Designing a minibinder for a bacterial DapH/DapD/GlmU-related protein

The starting design is an 87-residue minibinder that lays two strands against a bacterial DapH/DapD/GlmU-related protein. The structures here are computed, so every effect on binding is a prediction and not a measurement.

Target: SGHPIDFERRNQGLEYAYPIVVGDNVWIGAGVQVMPGVTIGSNVVIGSGSIVTKNIPSNSVAVGNPCKVIRQITDDDRRKNWDR

Starting binder: GIPVELRNLDPDEITLEPEQLSDDTVRVRITANSPEPVSVDLNLDGKASFQIPVLEPDDPDEPPRALLEFKIKDPSKIVTVTASVVS

The predicted pose of the binder on its target:
């Protein structure tokens, strides 16, 4: 076949390989799509059917198309609301 | 090693390759035979089920791929990544 190719293709590959980054304690409902390059933080809830096109900060509840944060999650909020 | 279990439900269509990027960060490279989306279940401390578009690069010698990164905060727990092609 051929020699290994050492040229600008590796740089182009970086452009096309935008990682999706997901933090811990992330809950995502059914039918959600996450676009390349999106970072989802930790302690996040994403509602079913959402289309995630932008980063979602930690401690968020987000829904929709496009997905948007609708409220924040606090430590007290986690103890009171999610434990139920 | 990293306590990560990879479950490839469509091994003829996609390839999953793990890579440890740091003490607590793992990347899973998803390479596909076609640019169809890949369904992923990530069982970290939560339950994340989502679809990832697999990007088709301009270079025809490069296969379509997606990259998934996550942090493992508790190495005593097994993280499972399950993947399949969305049909």
């Amino acid at each position: 076949s051929g020699h290994p190719i050492d040229f600008e293709r590796r740089n182009q590959g970086l452009e096309y390989a935008y990682p999706i980054v997901v933090g811990d304690n992330v809950w995502i409902g059914a039918g959600v799509q996450v676009m390349p390059g999106v970072t989802i933080g930790s302690n996040v809830v994403i509602g079913s059917g959402s289309i995630v096109t932008k980063n979602i900060p930690s401690n968020s509840v987000a829904v929709g198309n496009p997905c948007k944060v609708i409220r924040q999650i606090t430590d007290d909020d986690r103890r009171k609301n999610w434990d139920r | 090693g990293i306590p990560v279990e990879l479950r490839n439900l469509d091994p003829d269509e996609i390839t999953l390759e793990p890579e440890q990027l740091s003490d607590d960060t793992v990347r899973v490279r998803i390479t596909a035979n076609s640019p169809e989306p890949v369904s992923v279940d990530l069982n970290l401390d939560g339950k994340a089920s989502f679809q990832i578009p697999v990007l088709e690069p301009d270079d025809p010698d490069e296969p379509p791929r997606a990259l998934l990164e996550f942090k493992i905060k508790d190495p005593s727990k097994i993280v499972t990544v399950t993947a399949s092609v969305v049909s």

In one binder strand, Lys47 and Gln51 make backbone hydrogen bonds along the target stretch from Val26 to Val34. In the other, Leu67 and Glu69 pair with target Ile20 and Val22. Hydrophobic side chains pack between them. Each substitution is made in the binder, on the best design so far.

Q: Pro57 rests on target Tyr16, Asp58 grazes it, and Leu68 packs against target Ile20. What would you anticipate from Pro57Thr, Asp58Glu and Leu68Lys?

A: A large predicted decline, with no reliable bound structure. A charge beside greasy Ile20 may be responsible, but the three substitutions cannot be separated.

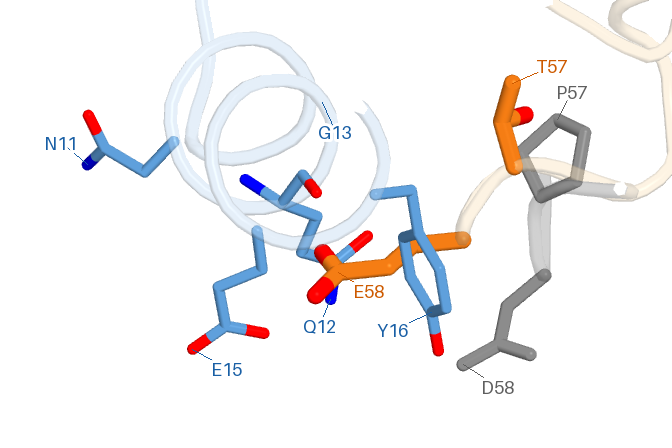
Asp58Glu and Pro57Thr on the earlier pose near target Gln12, Glu15 and Tyr16, with old side chains gray, new ones orange and target residues blue. Each close-up shows one of several predicted models, with close polar atoms joined by dashes; only those that persist from model to model count as bonds in the text.

Q: Ala48 touches target Ile28, Phe50 packs against Ile28, Val32 and Val34, and Gln51 pairs with the backbone of both valines. Would Ala48Tyr, Phe50Leu and Gln51Arg loosen the predicted grip?

A: Yes, greatly, and the model cannot place the binder with confidence. Tyrosine may crowd a small space, or leucine may underfill a large one.

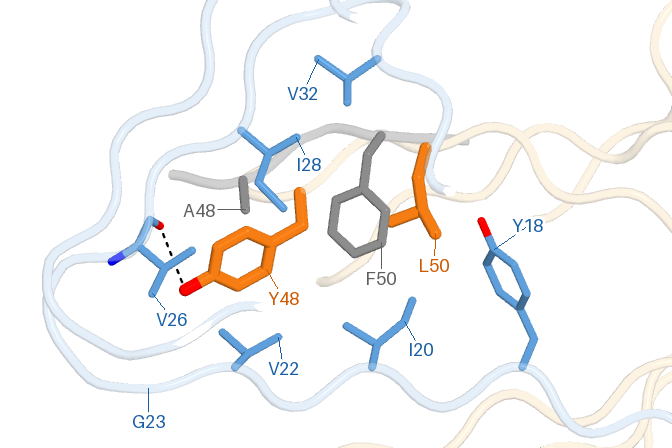
Ala48Tyr and Phe50Leu near target Val26, Ile28 and Val32.

Q: Now Phe50Leu, at that hydrophobic cluster, comes with Pro53Arg and Asp59Gln. Pro53 lies against target Met35 and Pro36, and Asp59 forms a salt bridge with target Arg9. Would dropping this design mean missing a better binder?

A: No, predicted binding falls sharply and the pose is uncertain. Reduced packing or the loss of a charge pair could each contribute.

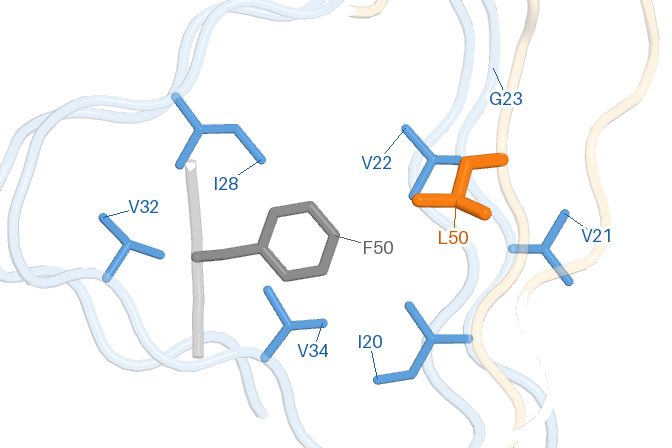
Phe50Leu on the earlier pose near target Ile28, Val32 and Val34.

Q: Arg65 brushes target Ala17, Leu68 contacts Ile20, and Phe70 skims Val22. What do you expect from Arg65Trp, Leu68Asp and Phe70Ala?

A: A steep predicted decline, without a dependable pose. Burying aspartate against Ile20 would be costly, though the other substitutions may matter too.

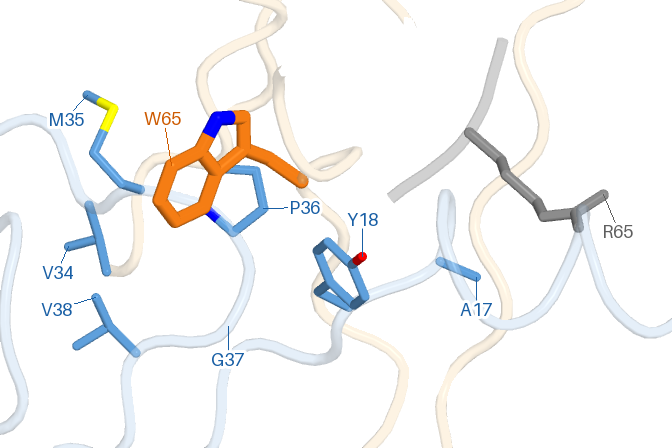
Arg65Trp on the earlier pose near target Ala17, Tyr18 and Pro36.

Q: Gln51 bonds through its backbone to target Val32 and Val34. Would Gln51Leu alone weaken the modelled grip?

A: Yes, severely, leaving no convincing complex. Leucine can make the same backbone bonds, so those contacts do not explain it. This position may prefer a polar side chain.

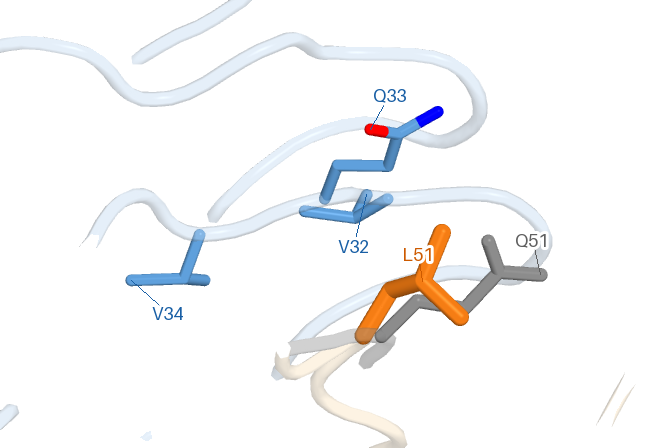
Gln51Leu on the earlier pose beside target Val32, Gln33 and Val34.

Q: Pro57 sits in a loop against target Tyr16. Would skipping Pro57Gly mean missing a better binder?

A: Yes, it is predicted to bind better and becomes the best design so far. Glycine only grazes Tyr16, so added packing is not the explanation. Removing proline's rigid ring may let the loop settle more comfortably.

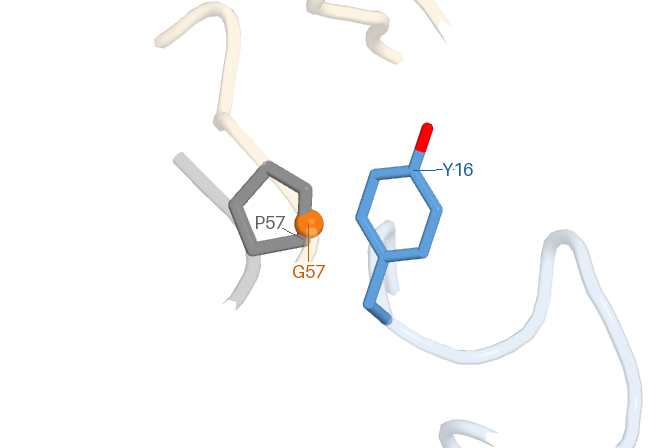
Pro57Gly beside target Tyr16.

Q: With Gly57 carried forward, Phe50 still meets target Ile28, Val32 and Val34. Glu62 brushes target Leu14, and Ala66 has no lasting contact. What would Phe50Arg, Glu62Phe and Ala66Val do?

A: Predicted binding drops sharply, and no trustworthy pose emerges. Arginine's charge among hydrophobic side chains is a likely cause, although it is not tested alone.

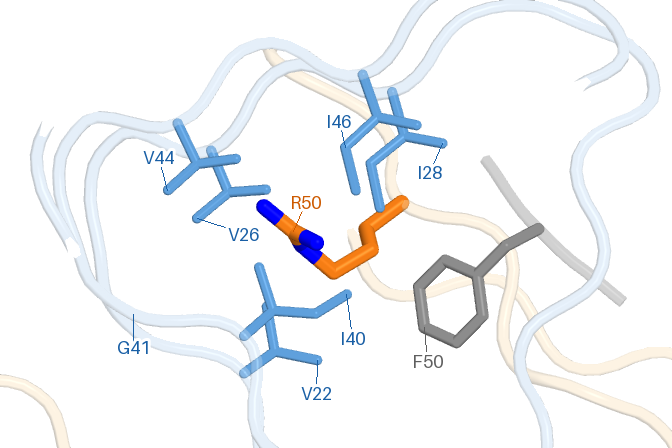
Phe50Arg on the earlier pose near target Val22, Val26 and Ile28.

Q: Leu55 packs against target Pro36, Leu68 now lightly touches Ile20 and Val22, and Lys73 forms a salt bridge with Asp24. Would Leu55Met, Leu68Arg and Lys73His cost the binder its grip?

A: Yes, the predicted loss is large and the placement unreliable. Position 68 again gains a charge near hydrophobic residues, while mostly neutral histidine would probably give up the salt bridge.

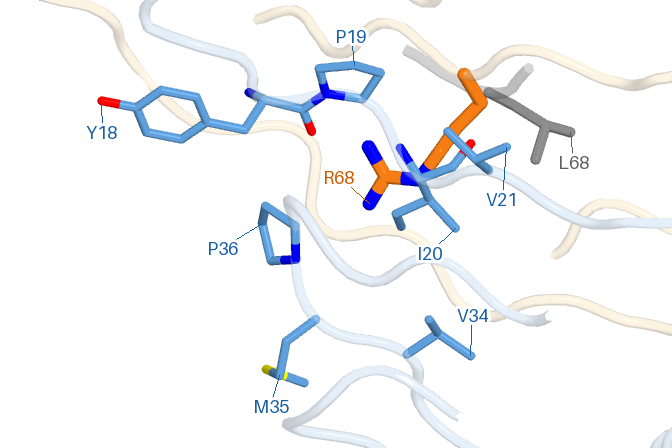
Leu68Arg on the earlier pose near target Pro19, Ile20 and Val21.

Q: Ala48 puts its methyl group against target Ile28. Would leaving out Ala48Gly overlook a better binder?

A: No, predicted binding is about the same, and alanine stays. Glycine hardly reaches Ile28. Binder Lys47 trades a backbone bond to target Val26 for a bond to Gly23, and Asp58 settles on target Tyr16. Leu42 leaves target Val22, while Asp45 eases away from the like charge of target Asp24. These shifts may cancel.

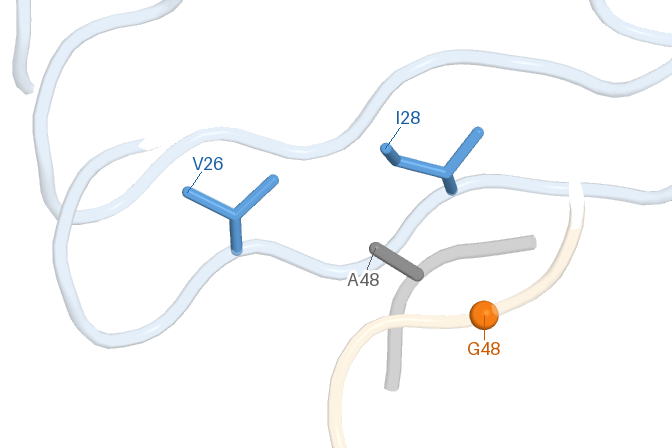
Ala48Gly beside target Val26 and Ile28.

Q: Ala48 touches target Ile28, and Pro53 meets Met35 and Pro36. Glu69 lies over Pro19 and Val21 while pairing with the backbone of Ile20 and Val22. What do you anticipate from Ala48Glu, Pro53Gly and Glu69Tyr?

A: A large predicted decline, with no settled pose. A charge near Ile28, lost proline packing and a bulky ring at position 69 are all plausible causes.

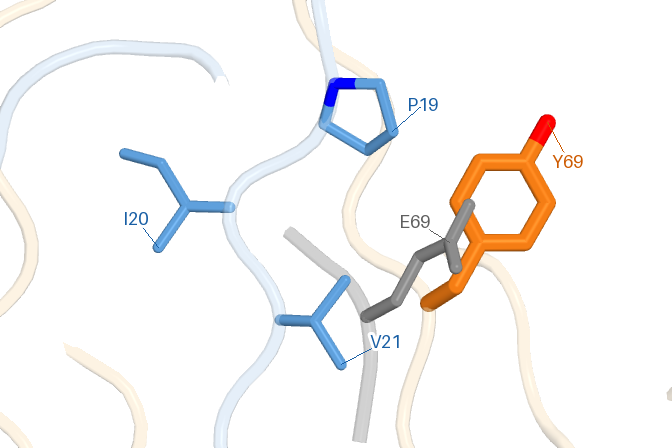
Glu69Tyr on the earlier pose beside target Pro19, Ile20 and Val21.

Q: Leu44 skims target Val22 through Asp24, Pro63 makes no steady contact, and Glu69 covers Pro19 and Val21. Would Leu44Ala, Pro63Ala and Glu69Asp loosen the hold?

A: Yes, the modelled hold is far weaker and the pose doubtful. Aspartate keeps the charge but is shorter and less suited to strands, which may contribute.

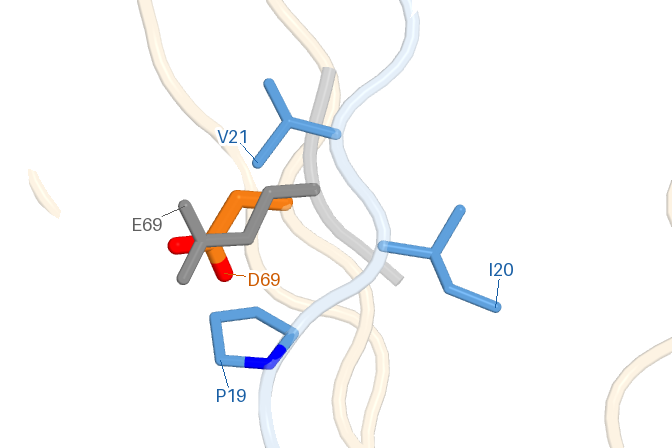
Glu69Asp on the earlier pose beside target Pro19, Ile20 and Val21.

Q: Ile72 has no consistent contact with the target. Would passing over Ile72Val mean missing a better binder?

A: No, predicted binding is essentially unchanged, so isoleucine stays. Valine makes no steady contact either, which probably explains why one carbon fewer matters little.

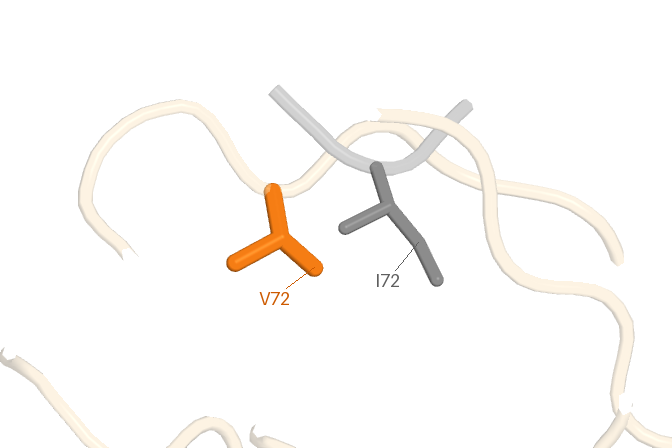
Ile72Val, with no target residue close enough to be drawn.

Q: Ile52 packs against target Ile20, Glu62 grazes Leu14, and Lys73 pairs with the charge of Asp24. What would you expect from Ile52Gln, Glu62Phe and Lys73Ile?

A: A steep predicted decline, and no credible complex. A polar group at a hydrophobic contact and the removal of a salt bridge could both hurt.

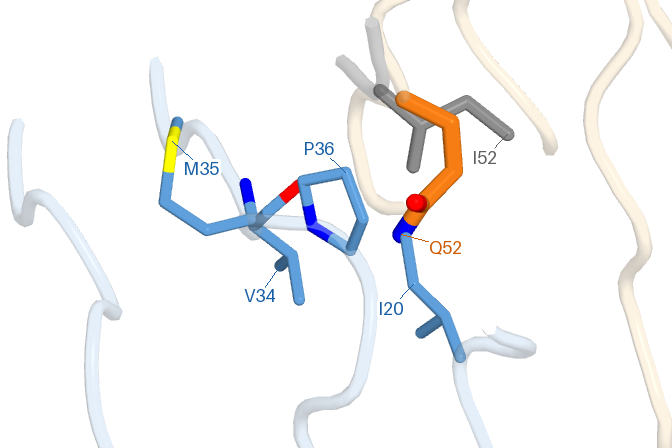
Ile52Gln on the earlier pose near target Ile20, Val34 and Pro36.

Q: Take that contact between Ile52 and target Ile20 by itself. Would Ile52Lys weaken the grip?

A: Yes, predicted binding is far worse, with no reliable placement. This single substitution suggests that the site needs a nonpolar side chain, which also fits the glutamine result.

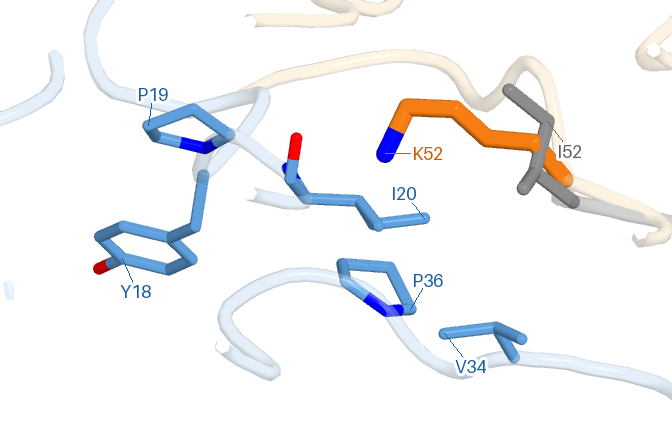
Ile52Lys on the earlier pose near target Ile20, Val34 and Pro36.

Q: Gly46 brushes target Asn25 through Trp27, Glu56 grazes Tyr16, and Glu69 lies over Pro19 and Val21. Would discarding Gly46Gln, Glu56Met and Glu69Trp forfeit a better binder?

A: No, predicted binding falls a long way and the pose is unresolved. The loop may need glycine's flexibility, or tryptophan may fit the strand poorly.

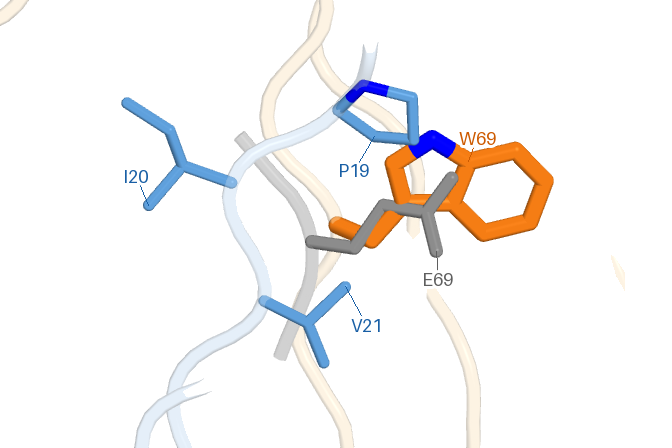
Glu69Trp on the earlier pose beside target Pro19, Ile20 and Val21.

Q: Leu55 rests on target Pro36, Phe70 skims Val22, and Ile72 has no steady contact. What do you anticipate from Leu55Ala, Phe70Ile and Ile72Val?

A: A predicted improvement, and all three are carried forward. Ala55 lets go of Pro36, Ile70 still skims Val22, and Val72 brushes Asp24. New backbone hydrogen bonds join binder Ser49 to target Ile28, and binder Lys71 to target Val22 and Asp24. Smaller side chains may let the strands pair more fully. Ile72Val made little difference alone, and no one substitution can be credited.

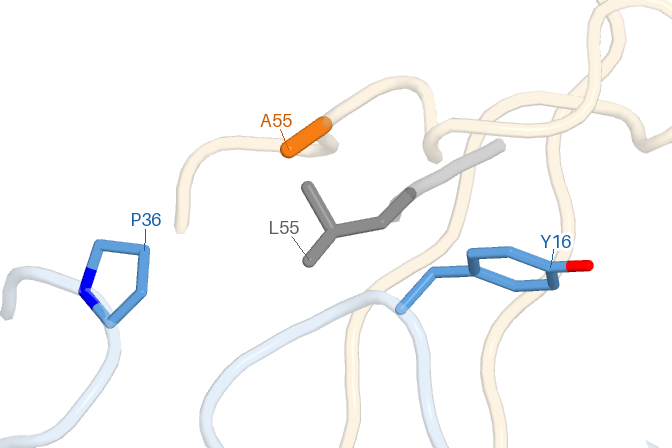
Leu55Ala near target Tyr16 and Pro36.

Q: Arg65 only lightly touches target Leu14 and Ala17. Would Arg65Met loosen the grip?

A: Yes, the predicted loss is large, with no dependable bound structure. Such faint contacts do not explain it. Arginine may instead support the binder's own fold or its charge balance.

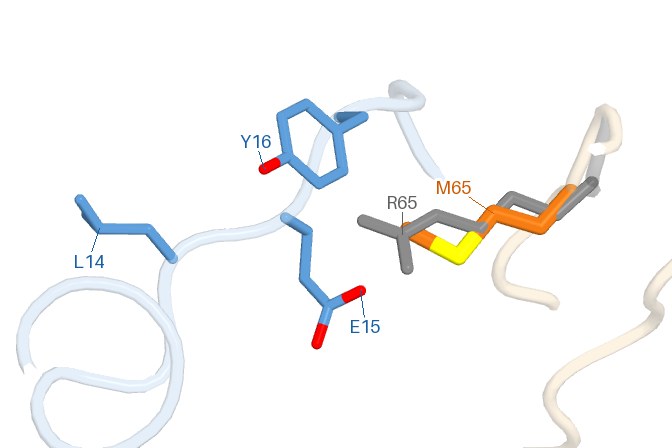
Arg65Met on the earlier pose near target Leu14, Glu15 and Tyr16.

Q: Asp45 packs against target Asn25 and sits near the like charge of Asp24. Would omitting Asp45Asn mean missing a better binder?

A: No, predicted binding is about the same, so aspartate stays. Asparagine keeps the Asn25 contact and hydrogen bonds to Asp24. Perhaps water already screens the repulsion, leaving little to gain.

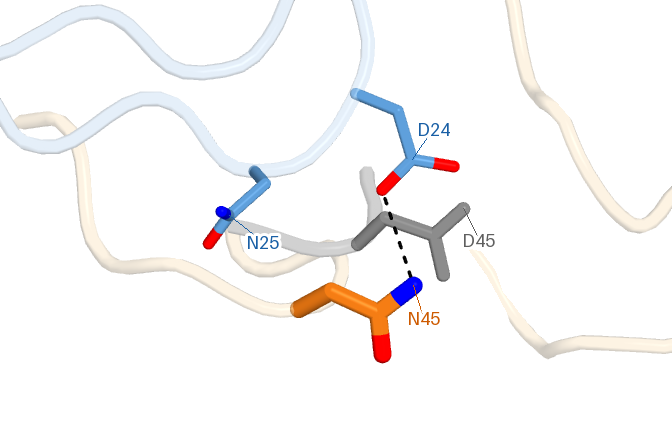
Asp45Asn beside target Asp24 and Asn25.

The best design overall carries Leu55Ala, Pro57Gly, Phe70Ile and Ile72Val. It has a confidently modelled interface and is predicted to bind far better than the start.

Final binder: GIPVELRNLDPDEITLEPEQLSDDTVRVRITANSPEPVSVDLNLDGKASFQIPVAEGDDPDEPPRALLEIKVKDPSKIVTVTASVVS

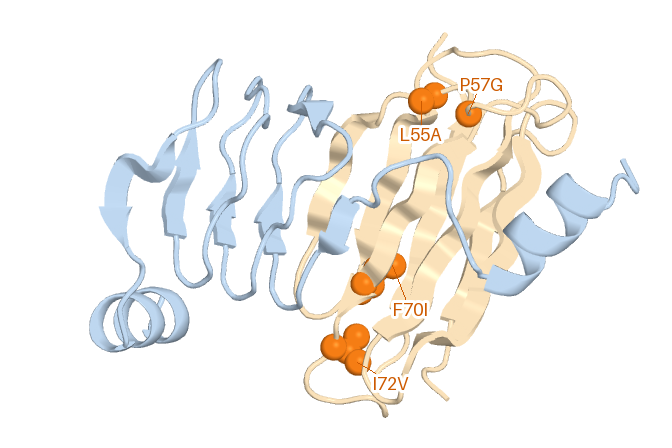
The final complex, with the target pale blue, the binder pale orange and side chains that differ from the start as orange spheres.

The predictions favor extended backbone pairing on both sides of a hydrophobic center. Binder Lys47, Ser49 and Gln51 follow the target from Val26 to Val34, while Leu67, Glu69 and Lys71 follow it from Ile20 to Asp24.

Between them, the models favor nonpolar side chains: Phe50 against target Ile28, Val32 and Val34, and Ile52 and Leu68 against Ile20. Alanine or glycine suits position 48, and Pro53 covers target Met35 and Pro36. Glycine is preferred to proline at 57, and smaller residues at 55, 70 and 72 help as a group.

The substitutions to avoid most clearly are lysine at 52, leucine at 51 and methionine at 65, each predicted to be very damaging alone. Charges at 48, 50 or 68 and replacements for Phe50, Pro53, Glu69 or Lys73 also look unfavorable, though that evidence comes only from combined substitutions.